The target is the bacterial small ribosomal subunit protein bS20.

Target sequence: MPNTRSAAKRVRSSQARRLYNRSIKSRVRTLVKKFEQAVQSGEKELAVERYRAAASALDKAAAKGVVHKNLAARKKSRMATKLASLA

Starting nanobody, numbered sequentially along the chain: QVQLVESGGGLVQPGGSLRLSCAASGFGGGTPQESWVRQAPGEGFEWVSSIFGDGFTNDGDSAKGRFTTSRDDAKNTLYLQMSNLQPEDTGVYYCATIRFSPGGELPVSWGQGTQVTVSS

The two are predicted to dock like this:
């Protein structure tokens, strides 16, 4: 059984990971939303820039295990389709 | 090695405002993610907000609309501007930095915290 000091250390470490995951997911969600807004407004150059930022954030989140790599790949594919429709 | 010092906490009345600061020193390189985290008495840690190396900010649900996170890169200082404070905002506020280590753990540096008390 863990003693009080061991349990406190494990709780802080798991809370740090949970807090980190929340911050990364929030960043991904916001960057994707900004990309979608640029597409909706028809701003092609801005949409390309925001696609790159959102895709990079998805890749980094997947590499750190914050999101599953299949989710990241699927989301990037959907965003690329939206970007291509902006002619 | 990074050193973090929080300041700006205090006693305020409900509806009041405070500006917290987190002075960081010892940067060797890179642009770490910086976060504000709080802990109310008897509760776990709550993510308040983060600012990323590119200046992008995100807020947790309890902070949205009331708190603004910013950074002065010339001073290596993180700020949290809090407005319309309520008693449930009472707690110890920490800044934390996170550096990525390939193949390693998530090294997190914490300051010692600054007390915010909202009471009439």
């Amino acid at each position: 059984m863990p003693n009080t000091r061991s349990a406190a250390k494990r709780v802080r470490s798991s809370q740090a990971r949970r807090l980190y995951n929340r911050s990364i997911k929030s960043r991904v969600r916001t960057l994707v939303k900004k990309f979608e807004q640029a597409v909706q407004s028809g701003e092609k150059e801005l949409a390309v820039e925001r696609y790159r930022a959102a895709a990079s954030a998805l890749d980094k989140a997947a590499a750190k295990g914050v999101v599953h790599k299949n989710l990241a790949a699927r989301k990037k594919s959907r965003m690329a389709t939206k970007l291509a429709s902006l002619a | 090695q990074v050193q973090l010092v929080e300041s700006g906490g205090g006693l305020v009345q409900p509806g009041g405002s405070l500006r917290l600061s987190c002075a960081a020193s010892g940067f060797g390189g890179g642009t770490p993610q910086e976060s504000w985290v709080r802990q109310a008495p008897g509760e776990g840690f709550e993510w308040v907000s983060s600012i990323f190396g590119d200046g992008f900010t995100n807020d947790g649900d309890s902070a949205k609309g009331r708190f603004t996170t910013s950074r002065d890169d010339a001073k290596n200082t993180l700020y949290l501007q809090m407005s319309n404070l309520q008693p449930e905002d009472t707690g110890v506020y920490y800044c934390a930095t996170i550096r990525f280590s390939p193949g390693g753990e998530l090294p997190v540096s914490w300051g010692q915290g600054t007390q915010v008390t909202v009471s009439s």

All structures and binding outcomes described here are computational predictions, and none has been measured.

The first design makes the swap L106T in the nanobody's CDR3 and is inferior by the score to the starting sequence, which serves as the baseline. The original leucine rests against target R17 and Y20, whereas the threonine variant cannot be placed reliably on the target. Threonine is shorter and more polar, so it probably covers less of the tyrosine ring and the arginine's hydrocarbon stem. The swap is dropped.

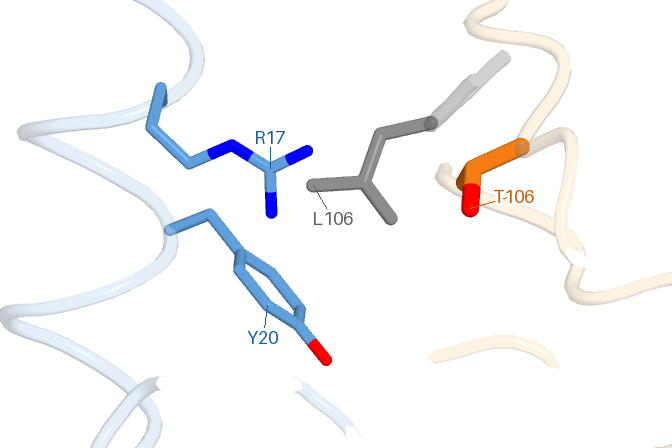
L106T laid onto the earlier pose, with the old side chain in gray, the new one in orange and target R17 and Y20 in blue. Throughout, dashed lines are the polar contacts of just the one model drawn; some don't hold up in repeat predictions, and the text doesn't count them.

L106N, at the same position, also comes out behind in the prediction. Leucine's contacts with target R17 and Y20 give way to an uncertain binding arrangement. Asparagine is close to leucine in size but ends in a polar amide, which suggests that nonpolar character matters here. The baseline is unchanged.

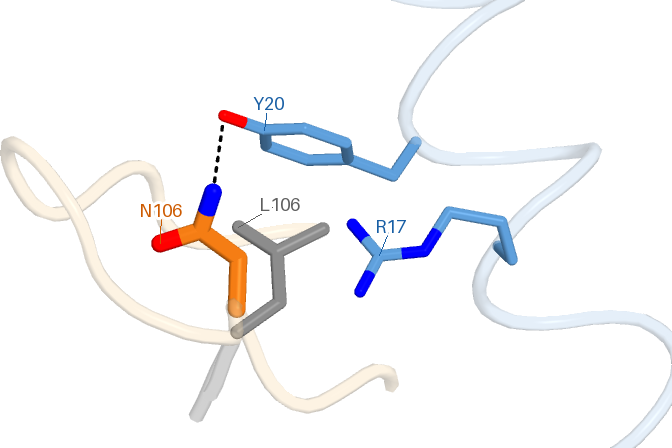
L106N, shown with target R17 and Y20.

With L106W, the nanobody is expected to be a weaker binder than the baseline. Tryptophan offers ample nonpolar surface, yet no dependable model of the complex emerges. Taken with the threonine and asparagine results, this implies that the site beside target R17 and Y20 suits a side chain that is both hydrophobic and moderate in size. L106 stays.

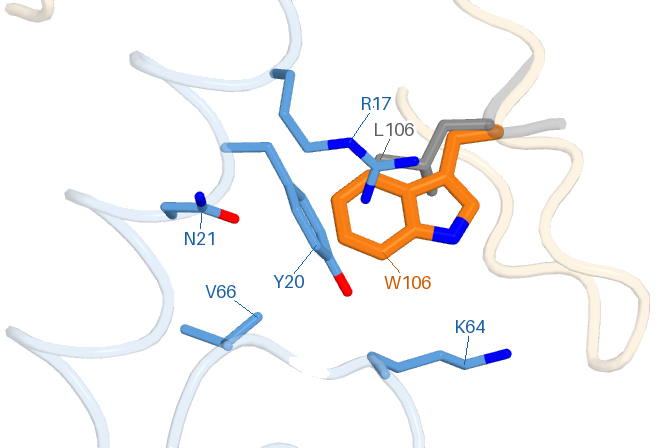
L106W overlaid on the earlier pose, among target R17, Y20, N21, K64 and V66.

In CDR2, the swap F52M is inferior by the score. The baseline's phenylalanine lies against target R27, while the methionine design has no well-defined position on the target. A flat aromatic ring can stack against an arginine, and flexible methionine may be a poor substitute despite being hydrophobic. The baseline keeps F52.

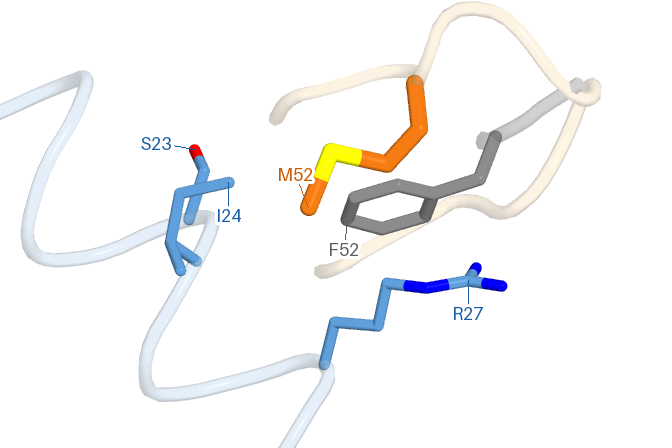
F52M beside target S23, I24 and R27.

The F52P design comes out far behind in the prediction and is set aside. It removes the ring that meets target R27, and its modelled complex is too uncertain to show what replaces that contact. Proline also restricts the backbone and lacks an amide hydrogen, so it may distort CDR2 as well.

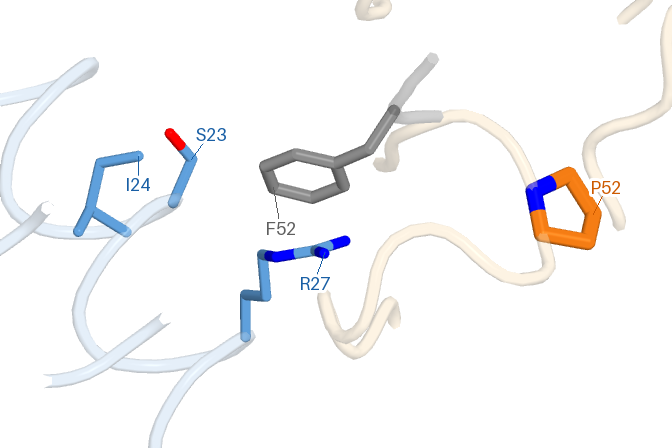
F52P superimposed on the earlier pose, with target S23, I24 and R27.

D54L, also in CDR2, is expected to give a far weaker binder. The aspartate forms a salt bridge with target R27, which uncharged leucine cannot do, and the variant finds no convincing fit. The likely cost is that the arginine loses its negative partner. D54 is retained.

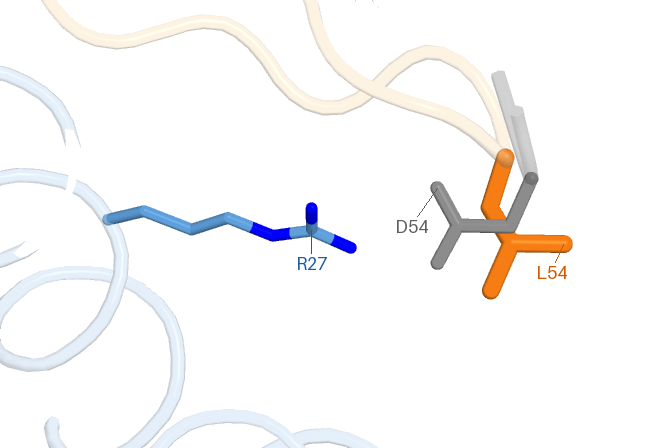
D54L and target R27.

The CDR2 swap N58V comes out ahead in the prediction. Asparagine sits against target S26 and hydrogen bonds to its backbone and side chain, as well as to target T30. Valine gives up those bonds, and the nanobody shifts so that the new side chain nestles against target S23, S26 and R27. Hydrogen bonds at a protein surface compete with water, so a compact nonpolar contact with the helix may be worth more here. This design becomes the baseline.

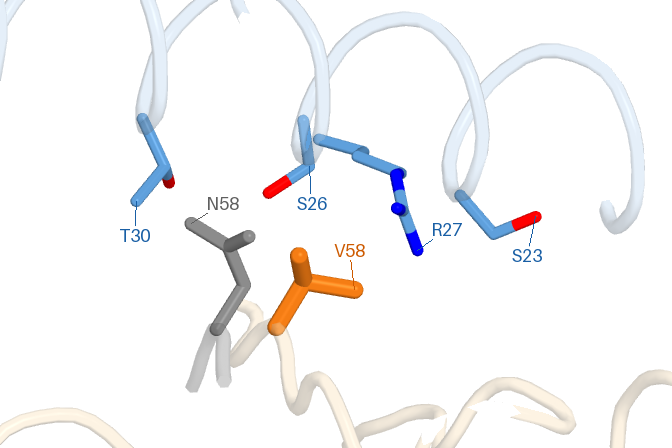
N58V with target S23, S26, R27 and T30.

Adding V108S in CDR3 gives a design that is superior by the score. The baseline's valine touches target A16, whereas the serine has no persistent partner on the target, and the binding pose moves again. The lost contact does not by itself explain the gain, although a smaller, polar residue might let the loop settle more comfortably. V108S is carried forward together with N58V.

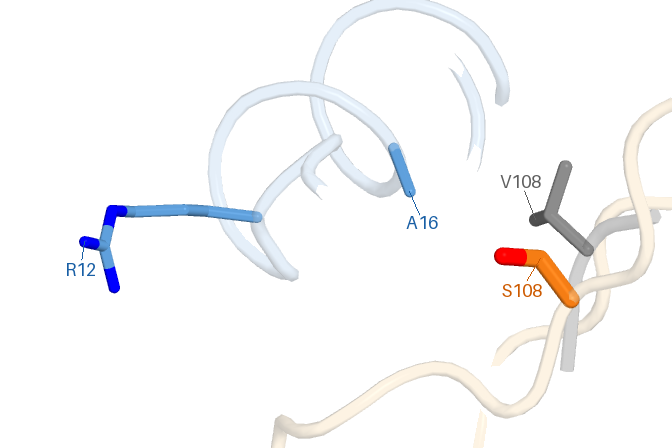
V108S, shown with target R12 and A16.

G103S, in the same loop, is about level with the baseline by the score. Neither glycine nor serine makes lasting contact with the target, which is consistent with a position that has room for a small side chain but gains nothing from it. The swap is not adopted.

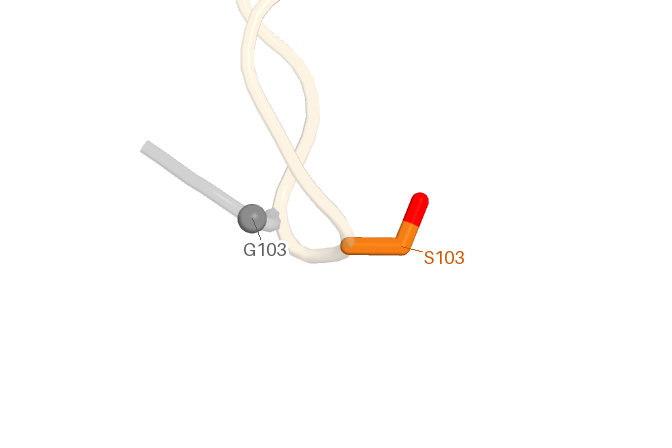
G103S with the old binder laid onto the new pose and no target residue close enough to draw.

Back in CDR2, F52S is far inferior by the score. In the current baseline, the phenylalanine contacts target I24 as well as R27. With serine, the prediction no longer settles on a trustworthy complex. Such a small, polar side chain presumably leaves both the isoleucine and the arginine uncovered, and F52 remains in place.

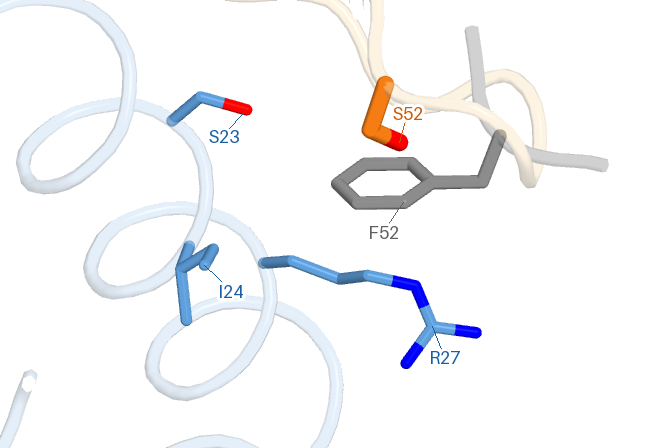
F52S next to target S23, I24 and R27.

The design carrying S50L in CDR2 is expected to be a much weaker binder. Serine only grazes target S23, yet replacing it with leucine leaves the nanobody without a reliable placement. A light contact need not mean spare room: leucine may crowd the target helix or the neighboring binder side chains. The baseline keeps S50.

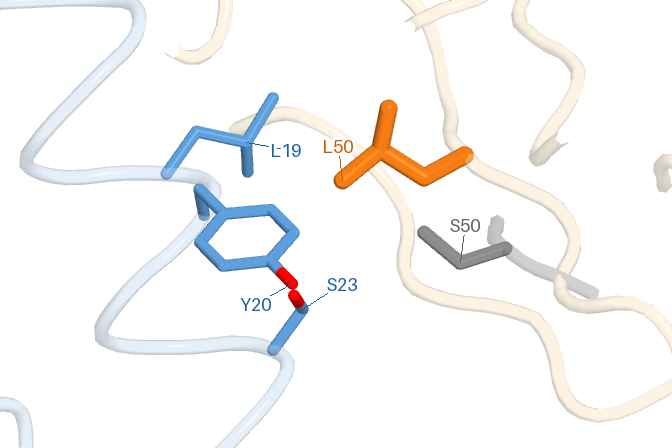
S50L with target L19, Y20 and S23.

F52Y falls far behind the baseline in the prediction. Tyrosine preserves the ring that meets target I24 and R27 and adds only a hydroxyl, but the binding geometry becomes uncertain. That hydroxyl may be too bulky for the site or costly to bury. Since methionine, proline and serine also trail, the position appears to need the particular shape and nonpolar edge of phenylalanine, which is retained.

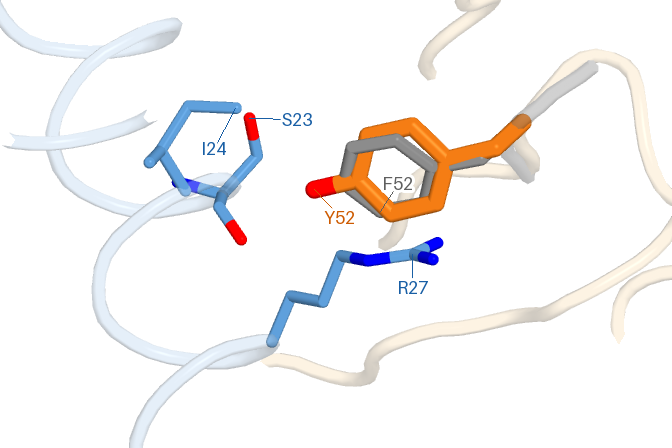
F52Y laid onto the earlier pose, near target S23, I24 and R27.

The swap V58L proves far inferior by the score. At this stage the valine lies against target S26 and R27, and the leucine variant yields no credible arrangement to compare with it. Hydrophobicity alone therefore seems not to account for valine's advantage over asparagine. Its short side chain, branched close to the backbone, probably fits a space that leucine overfills. V58 stays in the baseline.

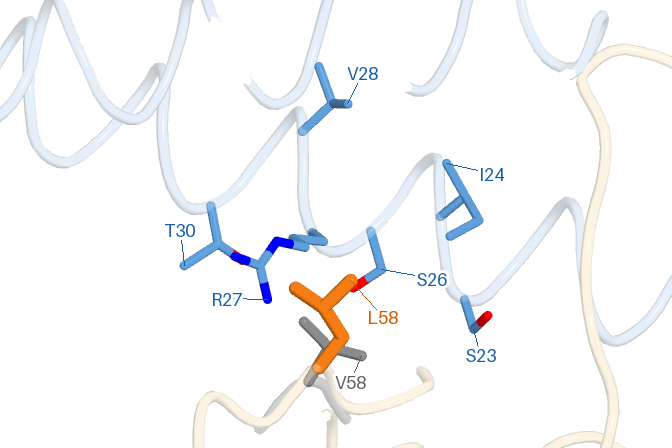
V58L overlaid on the earlier pose, with target S23, I24, S26, R27, V28 and T30.

With D54E, the design comes out behind in the prediction. Both aspartate and glutamate form a salt bridge with target R27, so the contacts do not explain the difference. The longer, more flexible glutamate may pay more to hold the same interaction. Alongside D54L, this suggests that both charge and reach matter, and the aspartate is kept.

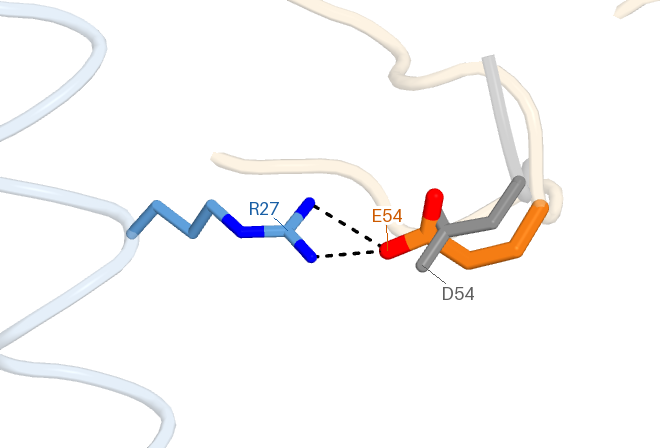
D54E beside target R27.

In CDR1, Q33L is expected to make a far stronger binder than the baseline. Glutamine hydrogen bonds to target S23, whereas leucine presses against both Y20 and S23 of the target. The pose shifts, and the effects spread: binder W47 now meets target L19, binder S50 hydrogen bonds to target S23, and binder F52 also reaches that serine. Binder W110 loses its contact with target V11. A plausible reading is that leucine supplies nonpolar surface for the tyrosine ring while S50 takes over glutamine's polar role. Q33L joins the baseline.

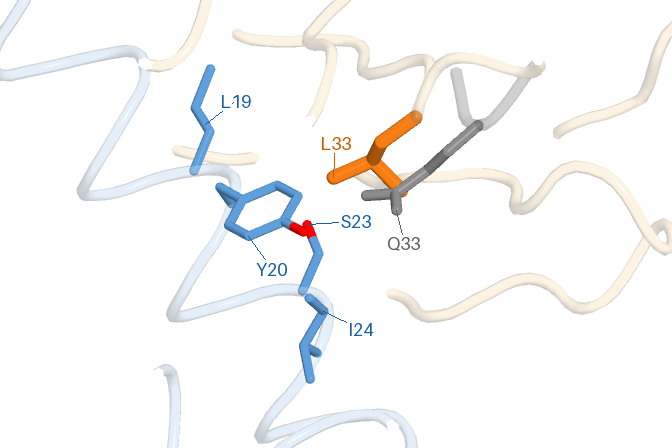
Q33L among target L19, Y20, S23 and I24.

The neighboring swap P32D leaves the prediction essentially unchanged. Neither proline nor aspartate holds a consistent contact with the target. Binder I98 loses its contact with target Y20, without an evident net cost. An added negative charge seems to offer little when it has no steady partner, even against this basic protein, and the swap is not carried forward.

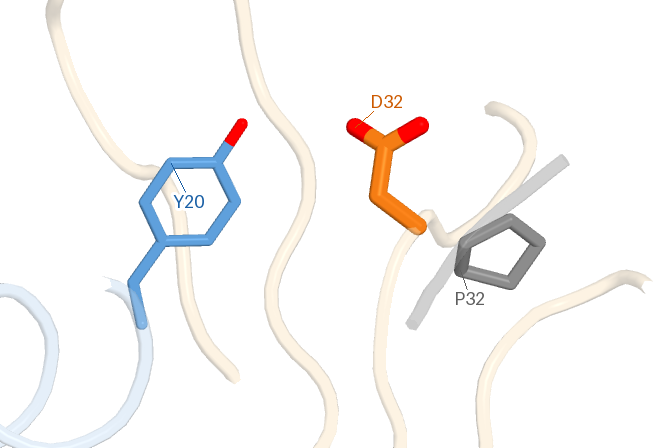
P32D, shown with target Y20.

The best design overall combines Q33L, N58V and V108S. It comes out far ahead of the starting nanobody in the prediction, and its interface is modelled with confidence.

Final sequence: QVQLVESGGGLVQPGGSLRLSCAASGFGGGTPLESWVRQAPGEGFEWVSSIFGDGFTVDGDSAKGRFTTSRDDAKNTLYLQMSNLQPEDTGVYYCATIRFSPGGELPSSWGQGTQVTVSS

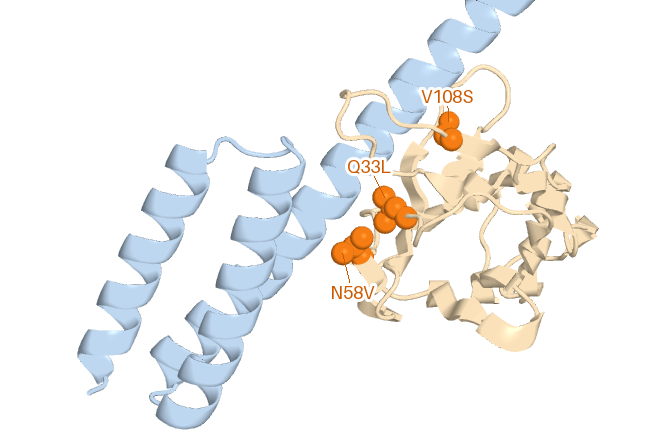
The whole final complex, with the target in pale blue, the binder in pale orange and the side chains that differ from the start as orange spheres.

The predictions favor a binder that covers the target's helical surface from Q15 to L31 with closely fitted, mostly nonpolar side chains. Target Y20 is surrounded by binder L33, I98, F100 and L106, with F100 also reaching target K64 and L106 reaching target R17. Leucine is the preferred residue among those tried at binder positions 33 and 106. Target L19 meets binder S35, V37, W47, I98 and W110, while binder F45 and W110 lie against target Q15. The framework thus contributes to the modelled interface, although no swap tests those contacts.

Further along the helix, target R27 gathers much of the binder's CDR2. Here the predictions favor phenylalanine at position 52, aspartate at 54 for the salt bridge and compact valine at 58, while the untested F56 extends the contact to target T30 and L31. Polar contacts complete the fit: the small binder S50 hydrogen bonds to target S23, and the backbone of binder G104 hydrogen bonds to target R17. At binder position 108, serine is preferred to valine even though it has no stable target contact.

The changes to avoid in the binder, by these predictions, are polar or oversized residues at 106, replacement of phenylalanine at 52 even by tyrosine, removal or lengthening of the acidic side chain at 54, and leucine's extra bulk at 50 or 58. The swaps tried at positions 32 and 103, which do not engage the target, make little difference. Trading a hydrogen bond for nonpolar contact is favored at 33 and 58, apparently provided that the new side chain matches the space available.